Side-chain replacements in a nanobody against the regulatory protein ArsR

Target, the regulatory protein ArsR: MDAITLLKCLGDSTRLRILLLTLEESELCVCELVEALELSQPKISRHLALMKTANLLNDRRQGQWIHYRINDALPKWALNIIDNAAEGYQEELAFDKARLAKMGDRPERVIKCCNND

Starting nanobody: ELQLVESGGGLVQAGGSLTVSCAASGFDGLIFEMGWSRQAPGKERELVAAIKLSVFTTYADTVKGRFTISRDNAKNTLYLQMNSLKPEDTAMYYCAARTGVNARIRDGRGVYWGQGTQVTVSG

A model of the two together, with the target as the first chain:
């Protein structure tokens, strides 16, 4: 991870929203992101792929669904930049957070949204 | 080893305000999440507020609008500003911390605790 890669990822509203929601929730799946951001699954999946290539997110599979979480190896300077960006984006993020909250809490939200085995 | 030391507790009249703080030491990195829990006599410990980094806050419904959690990332110091205090806010207030990015204090695993500071609301 280098600073230019991080700043390029954060410089897109969709990727910033994905990052900040995932950070707050610890882990989110694609269906939760689709509902929260009100964007198409193909668009969200493209941004998630860019964020994985940048080493911002890791994934794990559960049935046909993929769950995303923050890369736990992120350096302190990167977390500080993300924290400052989050400070400047709280009002904009509030609508996404409200839509996610309407889905309920985990694990019920995941059961209804993501396929469980 | 990460150590947490609370301070700022005391006696305050109902309707008053109080700030409690928690100093973290013994960790050579960013403490990802810090929070406050409280325990009144004869009751279970309950989460009051938590904060990831400096902005991702969570509050118990009973304190929303009255309490504000914040932290100074440079000093790893956590604050809880308590306004409009009520007798039912009387409790031992405990600082909590986690260092893992993908964990939450509400999940209970790997939580470091302080010794607590007493807050007593009279009237």
């Amino acid at each position: 991870m280098d600073a230019i890669t991080l700043l390029k990822c954060l410089g897109d509203s969709t990727r910033l929203r994905i990052l900040l929601l995932t950070l707050e929730e610890s882990e989110l799946c694609v269906c939760e992101l689709v509902e929260a951001l009100e964007l198409s699954q193909p668009k969200i999946s493209r941004h998630l792929a860019l964020m994985k290539t940048a080493n911002l997110l890791n994934d794990r599979r559960q049935g046909q669904w993929i769950h995303y979480r923050i890369n736990d190896a992120l350096p302190k300077w990167a977390l500080n930049i993300i924290d400052n960006a989050a400070e400047g984006y709280q009002e904009e993020l509030a609508f996404d957070k409200a839509r996610l909250a309407k889905m309920g809490d985990r694990p019920e939200r995941v059961i209804k949204c993501c396929n469980n085995d | 080893e990460l150590q947490l030391v609370e301070s700022g507790g005391g006696l305050v009249q109902a309707g008053g305000s109080l700030t409690v703080s928690c100093a973290a030491s013994g960790f050579d990195g960013l403490i990802f999440e810090m929070g406050w829990s409280r325990q009144a006599p004869g009751k279970e410990r309950e989460l009051v507020a938590a904060i990831k980094l400096s902005v991702f806050t969570t509050y118990a419904d009973t304190v929303k609008g009255r309490f504000t959690i914040s932290r100074d990332n440079a000093k790893n110091t956590l604050y809880l500003q308590m306004n409009s205090l009520k007798p039912e806010d009387t409790a031992m207030y405990y600082c909590a911390a986690r260092t893992g990015v993908n964990a939450r204090i509400r999940d209970g695993r790997g939580v470091y605790w302080g010794q607590g500071t007493q807050v007593t609301v009279s009237g």

The site on ArsR is largely helical, combining Leu20, Leu23 and Glu24 with a stretch that includes Lys76, Leu79 and Asp83. Loop residue Ser26 and strand residues Arg69 and Ile70 also contribute. The nanobody meets the helices mainly through CDR1 and CDR2, and the strand through CDR3. Numbering is sequential along each chain and follows no antibody scheme. All structures and binding changes described here are computed predictions, not measurements.

The first candidate carries Leu30Phe in CDR1, where the leucine rests against target Lys76 and Leu79. Scored against the target, it shows a predicted gain in affinity and becomes the current lead. The phenylalanine keeps both neighbours and also reaches target Asn80, so the larger side chain probably helps by covering more of the helix.

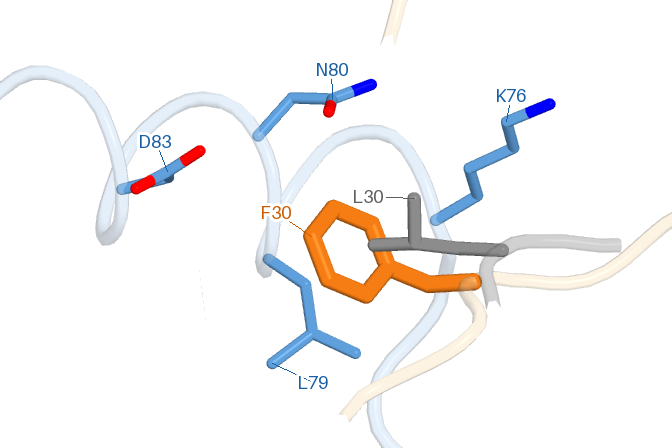
Leu30Phe, with the old side chain in gray, the new one in orange, and target Lys76, Leu79, Asn80 and Asp83 in blue. Here and below, any dashes link polar atoms that lie close in one sampled model; the text counts only contacts that most of the models share.

Leu53His/Asn102Pro changes a CDR2 leucine that touches target Asp83 and a CDR3 asparagine that touches target Arg69. Introduced into the binder, the pair gives a severely compromised predicted affinity and is dropped. The nanobody cannot be placed reliably on the target, so there are no new contacts to interpret. Histidine adds polarity and proline restricts the backbone, and either could be responsible.

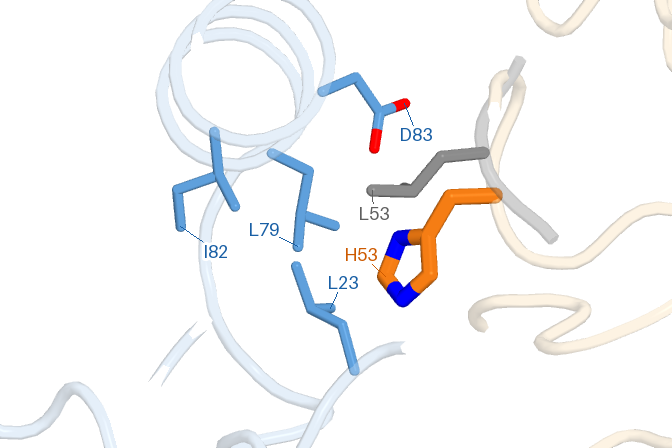
Leu53His with target Leu23, Leu79, Ile82 and Asp83.

Phe32Pro/Lys52Leu replaces a CDR1 ring lying against target Leu23 and a CDR2 lysine that hydrogen bonds to target Ser26 and the Glu24 backbone. With this pair, the modelled association seems to improve, and the candidate becomes the current lead. Pro32 makes no lasting contact, while Leu52 takes over the contact with Leu23. Binder Asn102 gains hydrogen bonds to target Ser26 and Asp72. Leucine against leucine is a plausible nonpolar match, and CDR3 may compensate for the lysine's lost bonds, but neither replacement can be credited alone.

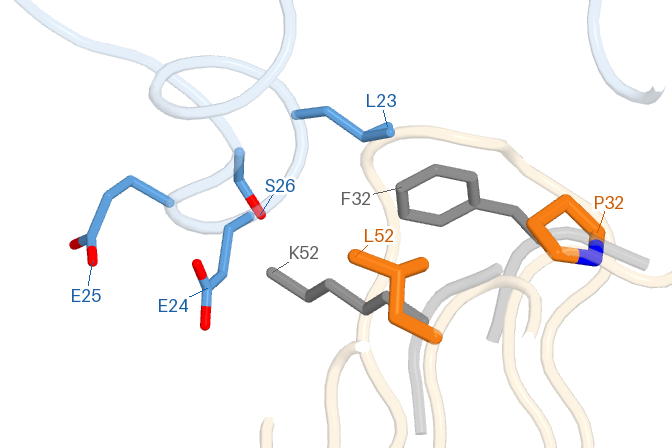
Lys52Leu and Phe32Pro with target Leu23, Glu24, Glu25 and Ser26.

Ser54Lys/Arg104Phe alters two polar positions. In CDR2, Ser54 hydrogen bonds to target Asp83 through both backbone and side chain, and in CDR3, Arg104 bonds to target Ser26 and the Leu23 backbone. The prediction is a large loss in affinity, and the lead stands. Lys54 keeps the backbone bond but sends its side chain to target Asn84, while Phe104 lies against target Glu25 and Ser26 without bonding. Both original sets of side-chain hydrogen bonds are gone, and either loss could matter.

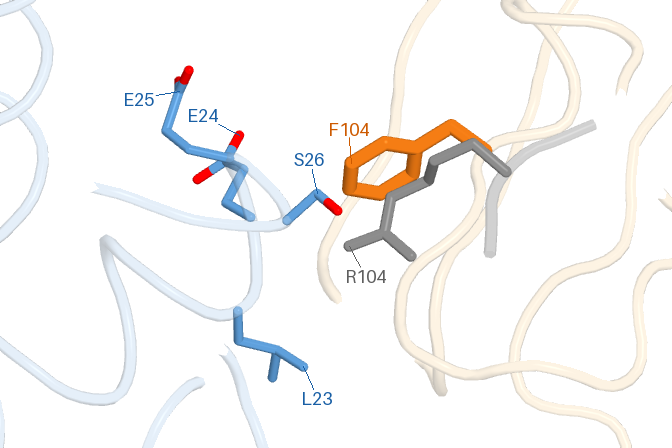
Arg104Phe with target Leu23, Glu24, Glu25 and Ser26.

Val101Gln replaces a CDR3 valine that sits against target Ile70 and Asp72. The computed affinity is badly compromised, so valine stays. Glutamine retains only Asp72, and nearby binder residues Asn102 and Arg104 lose their bonds to target Ser26. Arg104 also shifts from the target backbone at Leu23 to Glu24. A longer, polar side chain probably suits the isoleucine poorly and unsettles the rest of the loop.

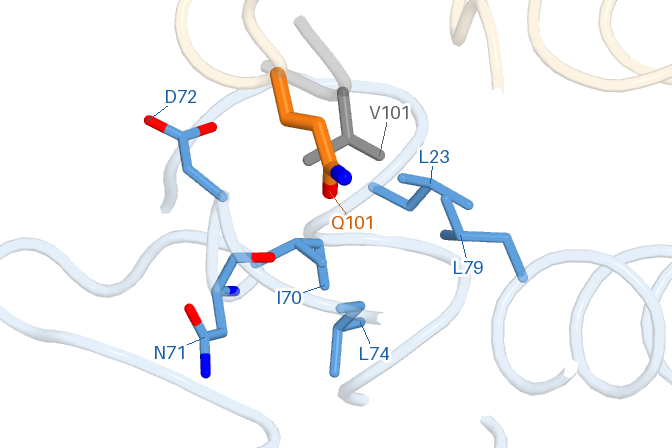
Val101Gln with target Leu23, Ile70, Asn71, Asp72, Leu74 and Leu79.

Arg104Tyr changes only the arginine that bonds to target Ser26 and the Leu23 backbone. With it, the modelled association seems to deteriorate sharply, and the candidate is set aside. Tyrosine touches Ser26 but makes neither bond, and binder Asn102 loses its own bond to that serine. A rigid ring with one hydroxyl appears unable to stand in for arginine's flexible chain and multiple hydrogen bond donors.

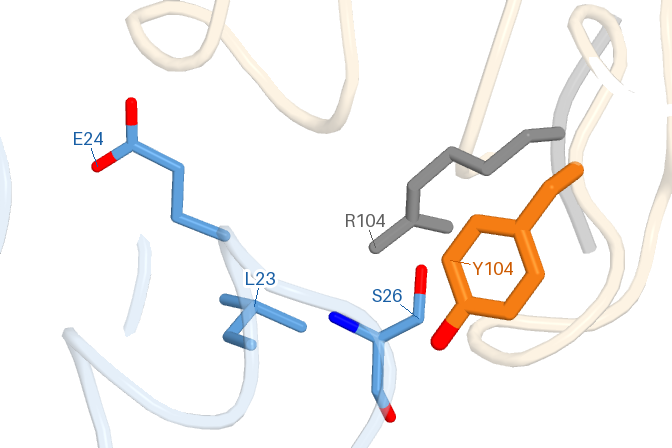
Arg104Tyr with target Leu23, Glu24 and Ser26.

Phe30Leu restores the starting residue where the ring now touches target Lys76 and Leu79. This candidate shows a predicted gain in affinity and becomes the current lead. Leu30 contacts target Leu79 and Asp83, and binder Leu53 now reaches Leu79 too, although framework Asn73 of the binder loses its bond to Asp83. Since phenylalanine is preferred before Phe32Pro/Lys52Leu and leucine afterwards, the best fit here probably depends on the surrounding loops.

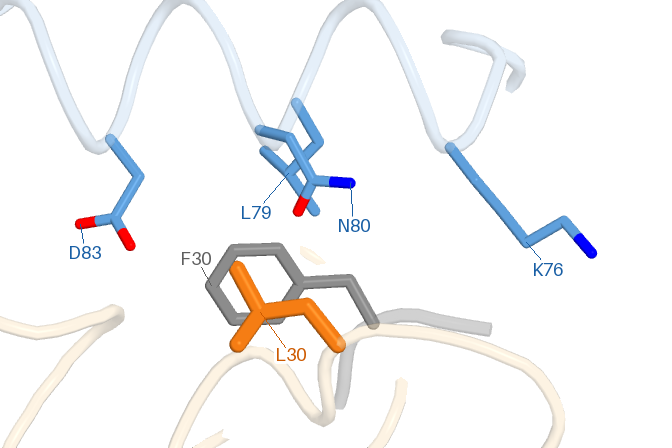
Phe30Leu with target Lys76, Leu79, Asn80 and Asp83.

Arg104Tyr is next applied to this new lead, in which the arginine still bonds to target Leu23 and Ser26. The expected affinity is greatly compromised, and arginine is retained. This time tyrosine finds no stable contact with the target, and binder Asn102 again loses its bond to Ser26. The cost of giving up these bonds seems to persist with either residue at binder position 30.

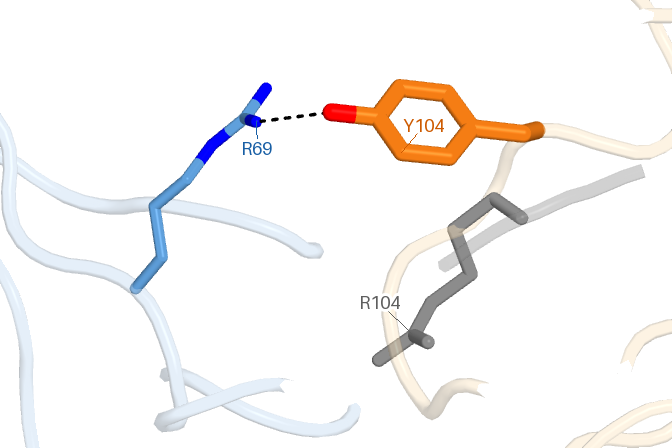
Arg104Tyr with target Arg69, the previous binder superimposed on the new pose.

Leu30Asp puts an acid in place of the leucine touching target Leu79 and Asp83. With it, the predicted association seems to deteriorate, so leucine stays. Aspartate contacts only target Lys76, and binder Leu53 loses touch with target Leu23 and Leu79. A carboxylate is probably a poor partner for a leucine and another acid, and lying near the lysine does not appear to compensate.

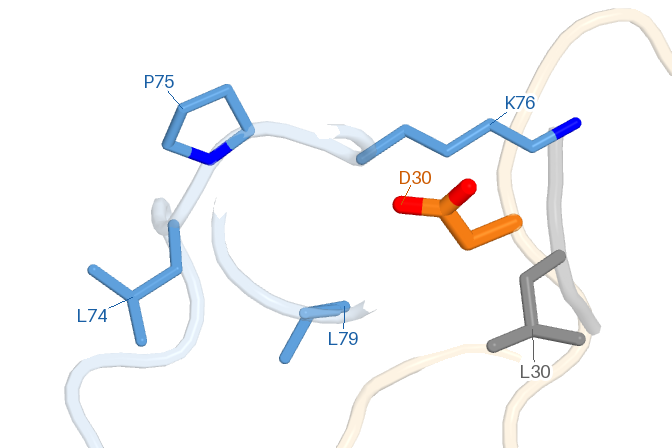
Leu30Asp with target Leu74, Pro75, Lys76 and Leu79, the previous binder superimposed on the new pose.

Arg106Ala shortens a CDR3 arginine that has no persistent contact with the target. The computed result is essentially no change in affinity, and the lead is kept as it is. Alanine makes no lasting contact either. Removing this charge costs little, which suggests that positive charge in CDR3 is not valuable regardless of where it sits.

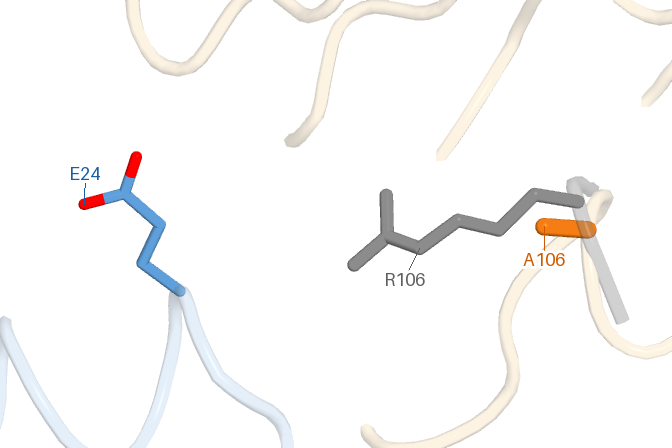
Arg106Ala with target Glu24.

Asp28Arg/Asn102Phe changes a CDR1 aspartate that forms a salt bridge with target Lys76, and the asparagine that touches target Arg69 and bonds to Ser26, Asp72 and the Ile70 backbone. Together they give a heavily compromised predicted affinity and are not kept. Arg28 only grazes Lys76. Phe102 bonds to Ser26 and Asp72 through its backbone and lies against target Ser26, Glu27 and Arg69, but its ring cannot make asparagine's side-chain bonds. Those missing bonds and the like charges at Lys76 are both plausible causes.

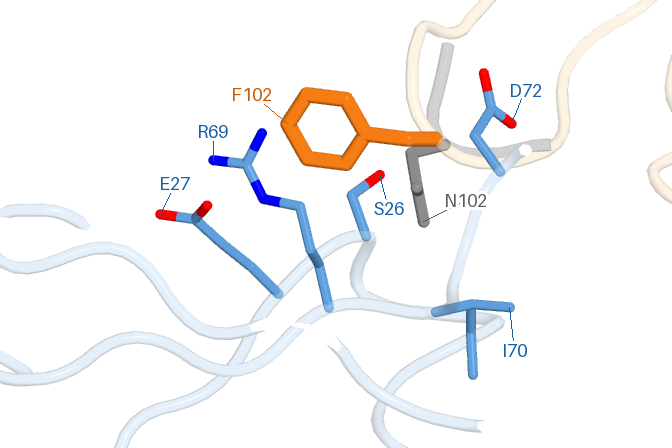
Asn102Phe with target Ser26, Glu27, Arg69, Ile70 and Asp72.

Arg104Lys puts another basic residue at the position that bonds to target Ser26 and the Leu23 backbone. The modelled association seems to weaken, though less than with tyrosine, and the lead is unchanged. Lysine keeps the Ser26 bond and loses the one to Leu23. Charge alone is apparently insufficient, perhaps because a single amine cannot span both partners as arginine's broad guanidinium group does.

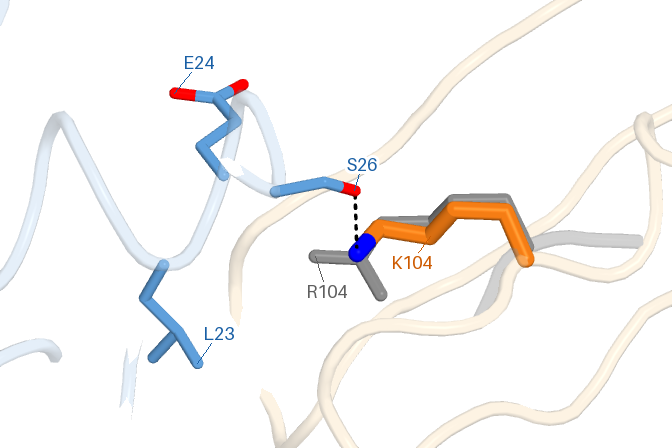
Arg104Lys with target Leu23, Glu24 and Ser26.

Val55Ile adds one carbon to a CDR2 residue nestled against target Ala86, Glu87 and Gln90. The candidate shows a predicted loss in affinity and is dropped. Isoleucine touches the same residues, so the contacts do not explain the result. There may be little spare room against this helix.

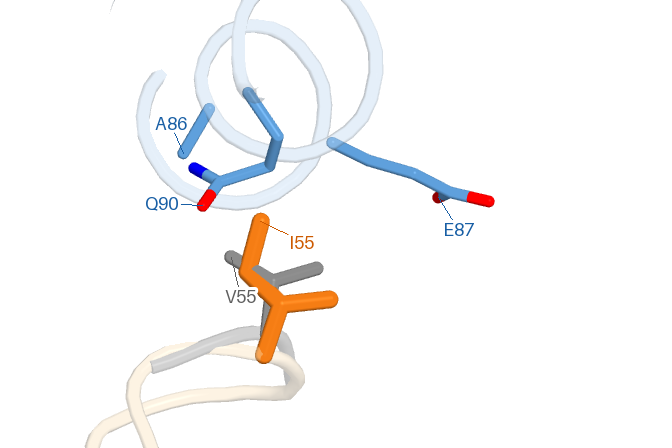
Val55Ile with target Ala86, Glu87 and Gln90.

Arg104Leu exchanges the arginine bonded to target Leu23 and Ser26 for an aliphatic residue. Introduced into the binder, it gives a much lower computed affinity and is not adopted. Leucine rests against Ser26 without either bond, and binder Leu30 and Leu53 lose contact with target Asp83 and Leu79, respectively. Nonpolar contact seems a poor substitute where the target offers a hydroxyl and a backbone carbonyl.

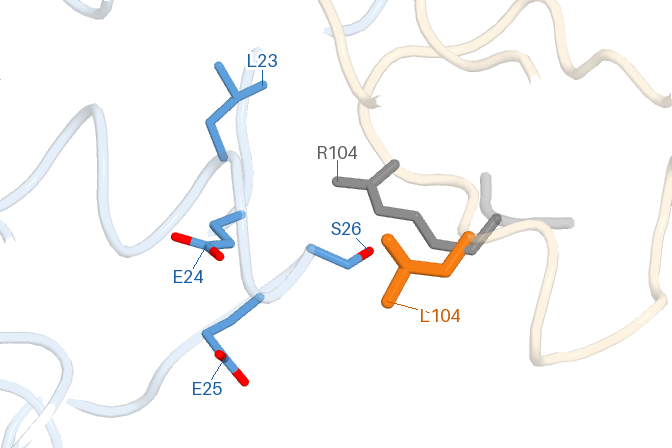
Arg104Leu with target Leu23, Glu24, Glu25 and Ser26.

Asp28Gly/Arg104Ile replaces the aspartate paired with target Lys76 and the arginine bonded to target Leu23 and Ser26. With both, the predicted association seems to deteriorate greatly, and the lead stands. Gly28 makes a backbone hydrogen bond to Lys76 in place of the salt bridge, while Ile104 only brushes Ser26. The other results at position 104 suggest that losing arginine could be enough, but the glycine's effect is not isolated.

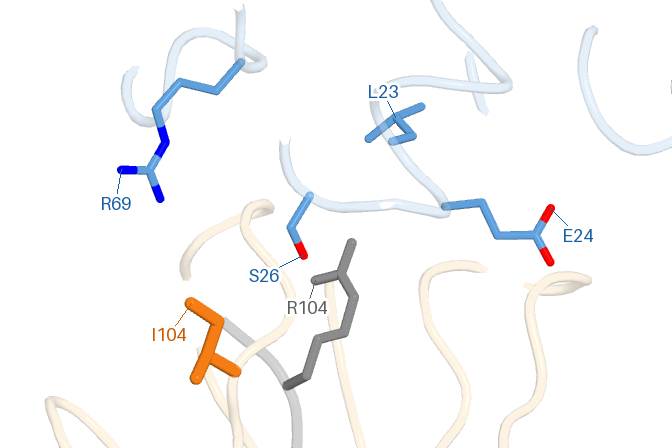
Arg104Ile with target Leu23, Glu24, Ser26 and Arg69.

Arg104Val places a short, branched side chain where arginine reaches target Ser26 and the Leu23 backbone. The computed outcome is a large loss in affinity, so arginine remains. Valine holds no steady contact, and binder Leu30, Leu53 and Phe56 each lose a neighbour on the target. Binder Val101 gains contacts with target Asp72 and Leu79, but these apparently cannot offset a side chain that lacks both reach and donors.

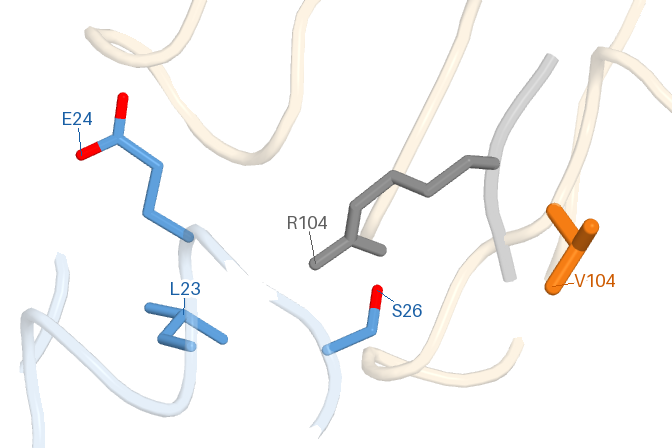
Arg104Val with target Leu23, Glu24 and Ser26.

Leu53Ser changes the CDR2 leucine that lies among target Leu23, Leu79 and Asp83. The predicted affinity is severely compromised, and the replacement is not kept. Serine hydrogen bonds to Asp83 but reaches neither target leucine, and binder Phe56 loses contact with target Leu20. The nonpolar bridge between the two helices is probably worth more than the added hydrogen bond.

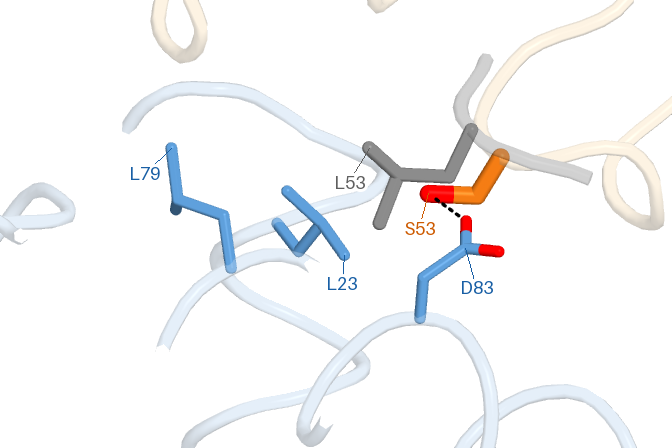
Leu53Ser with target Leu23, Leu79 and Asp83.

The best design overall is the lead established by Phe30Leu: ELQLVESGGGLVQAGGSLTVSCAASGFDGLIPEMGWSRQAPGKERELVAAILLSVFTTYADTVKGRFTISRDNAKNTLYLQMNSLKPEDTAMYYCAARTGVNARIRDGRGVYWGQGTQVTVSG

Because position 30 returns to leucine, this design differs from the start only by Phe32Pro/Lys52Leu. It is predicted to bind far better than the starting nanobody, and its interface is modelled with confidence.

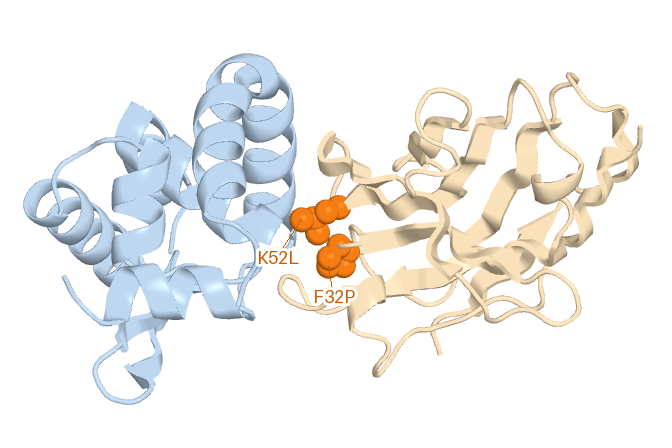
The whole final complex, with the target in pale blue, the binder in pale orange, and the side chains that differ from the start as orange spheres.

Against ArsR, the predictions favor nonpolar side chains over target Leu23 and Leu79, supplied by binder Leu30, Leu52 and Leu53, with Leu52 assessed only alongside Pro32. At position 30, the choice between leucine and phenylalanine appears to depend on those neighbours. Valine is preferred to isoleucine at binder position 55, against target Ala86, Glu87 and Gln90, and to glutamine at 101, against target Ile70. Binder Phe56 covers target Leu20, Glu24, Ala86 and Leu93, although no candidate tests an alternative.

Among the polar contacts, the clearest predicted preference is for arginine at binder position 104, bonding to both target Ser26 and the Leu23 backbone. The predictions also favor keeping binder Ser54 on target Asp83, binder Asp28 on target Lys76, and binder Asn102 on target Ser26, Ile70 and Asp72, though that evidence comes only from paired replacements. Binder position 106 tolerates alanine. The changes to avoid, by these predictions, are aromatic or aliphatic residues at 104 and to a lesser degree lysine, an acid at 30, added bulk at 55, and polar replacements at 53 or 101.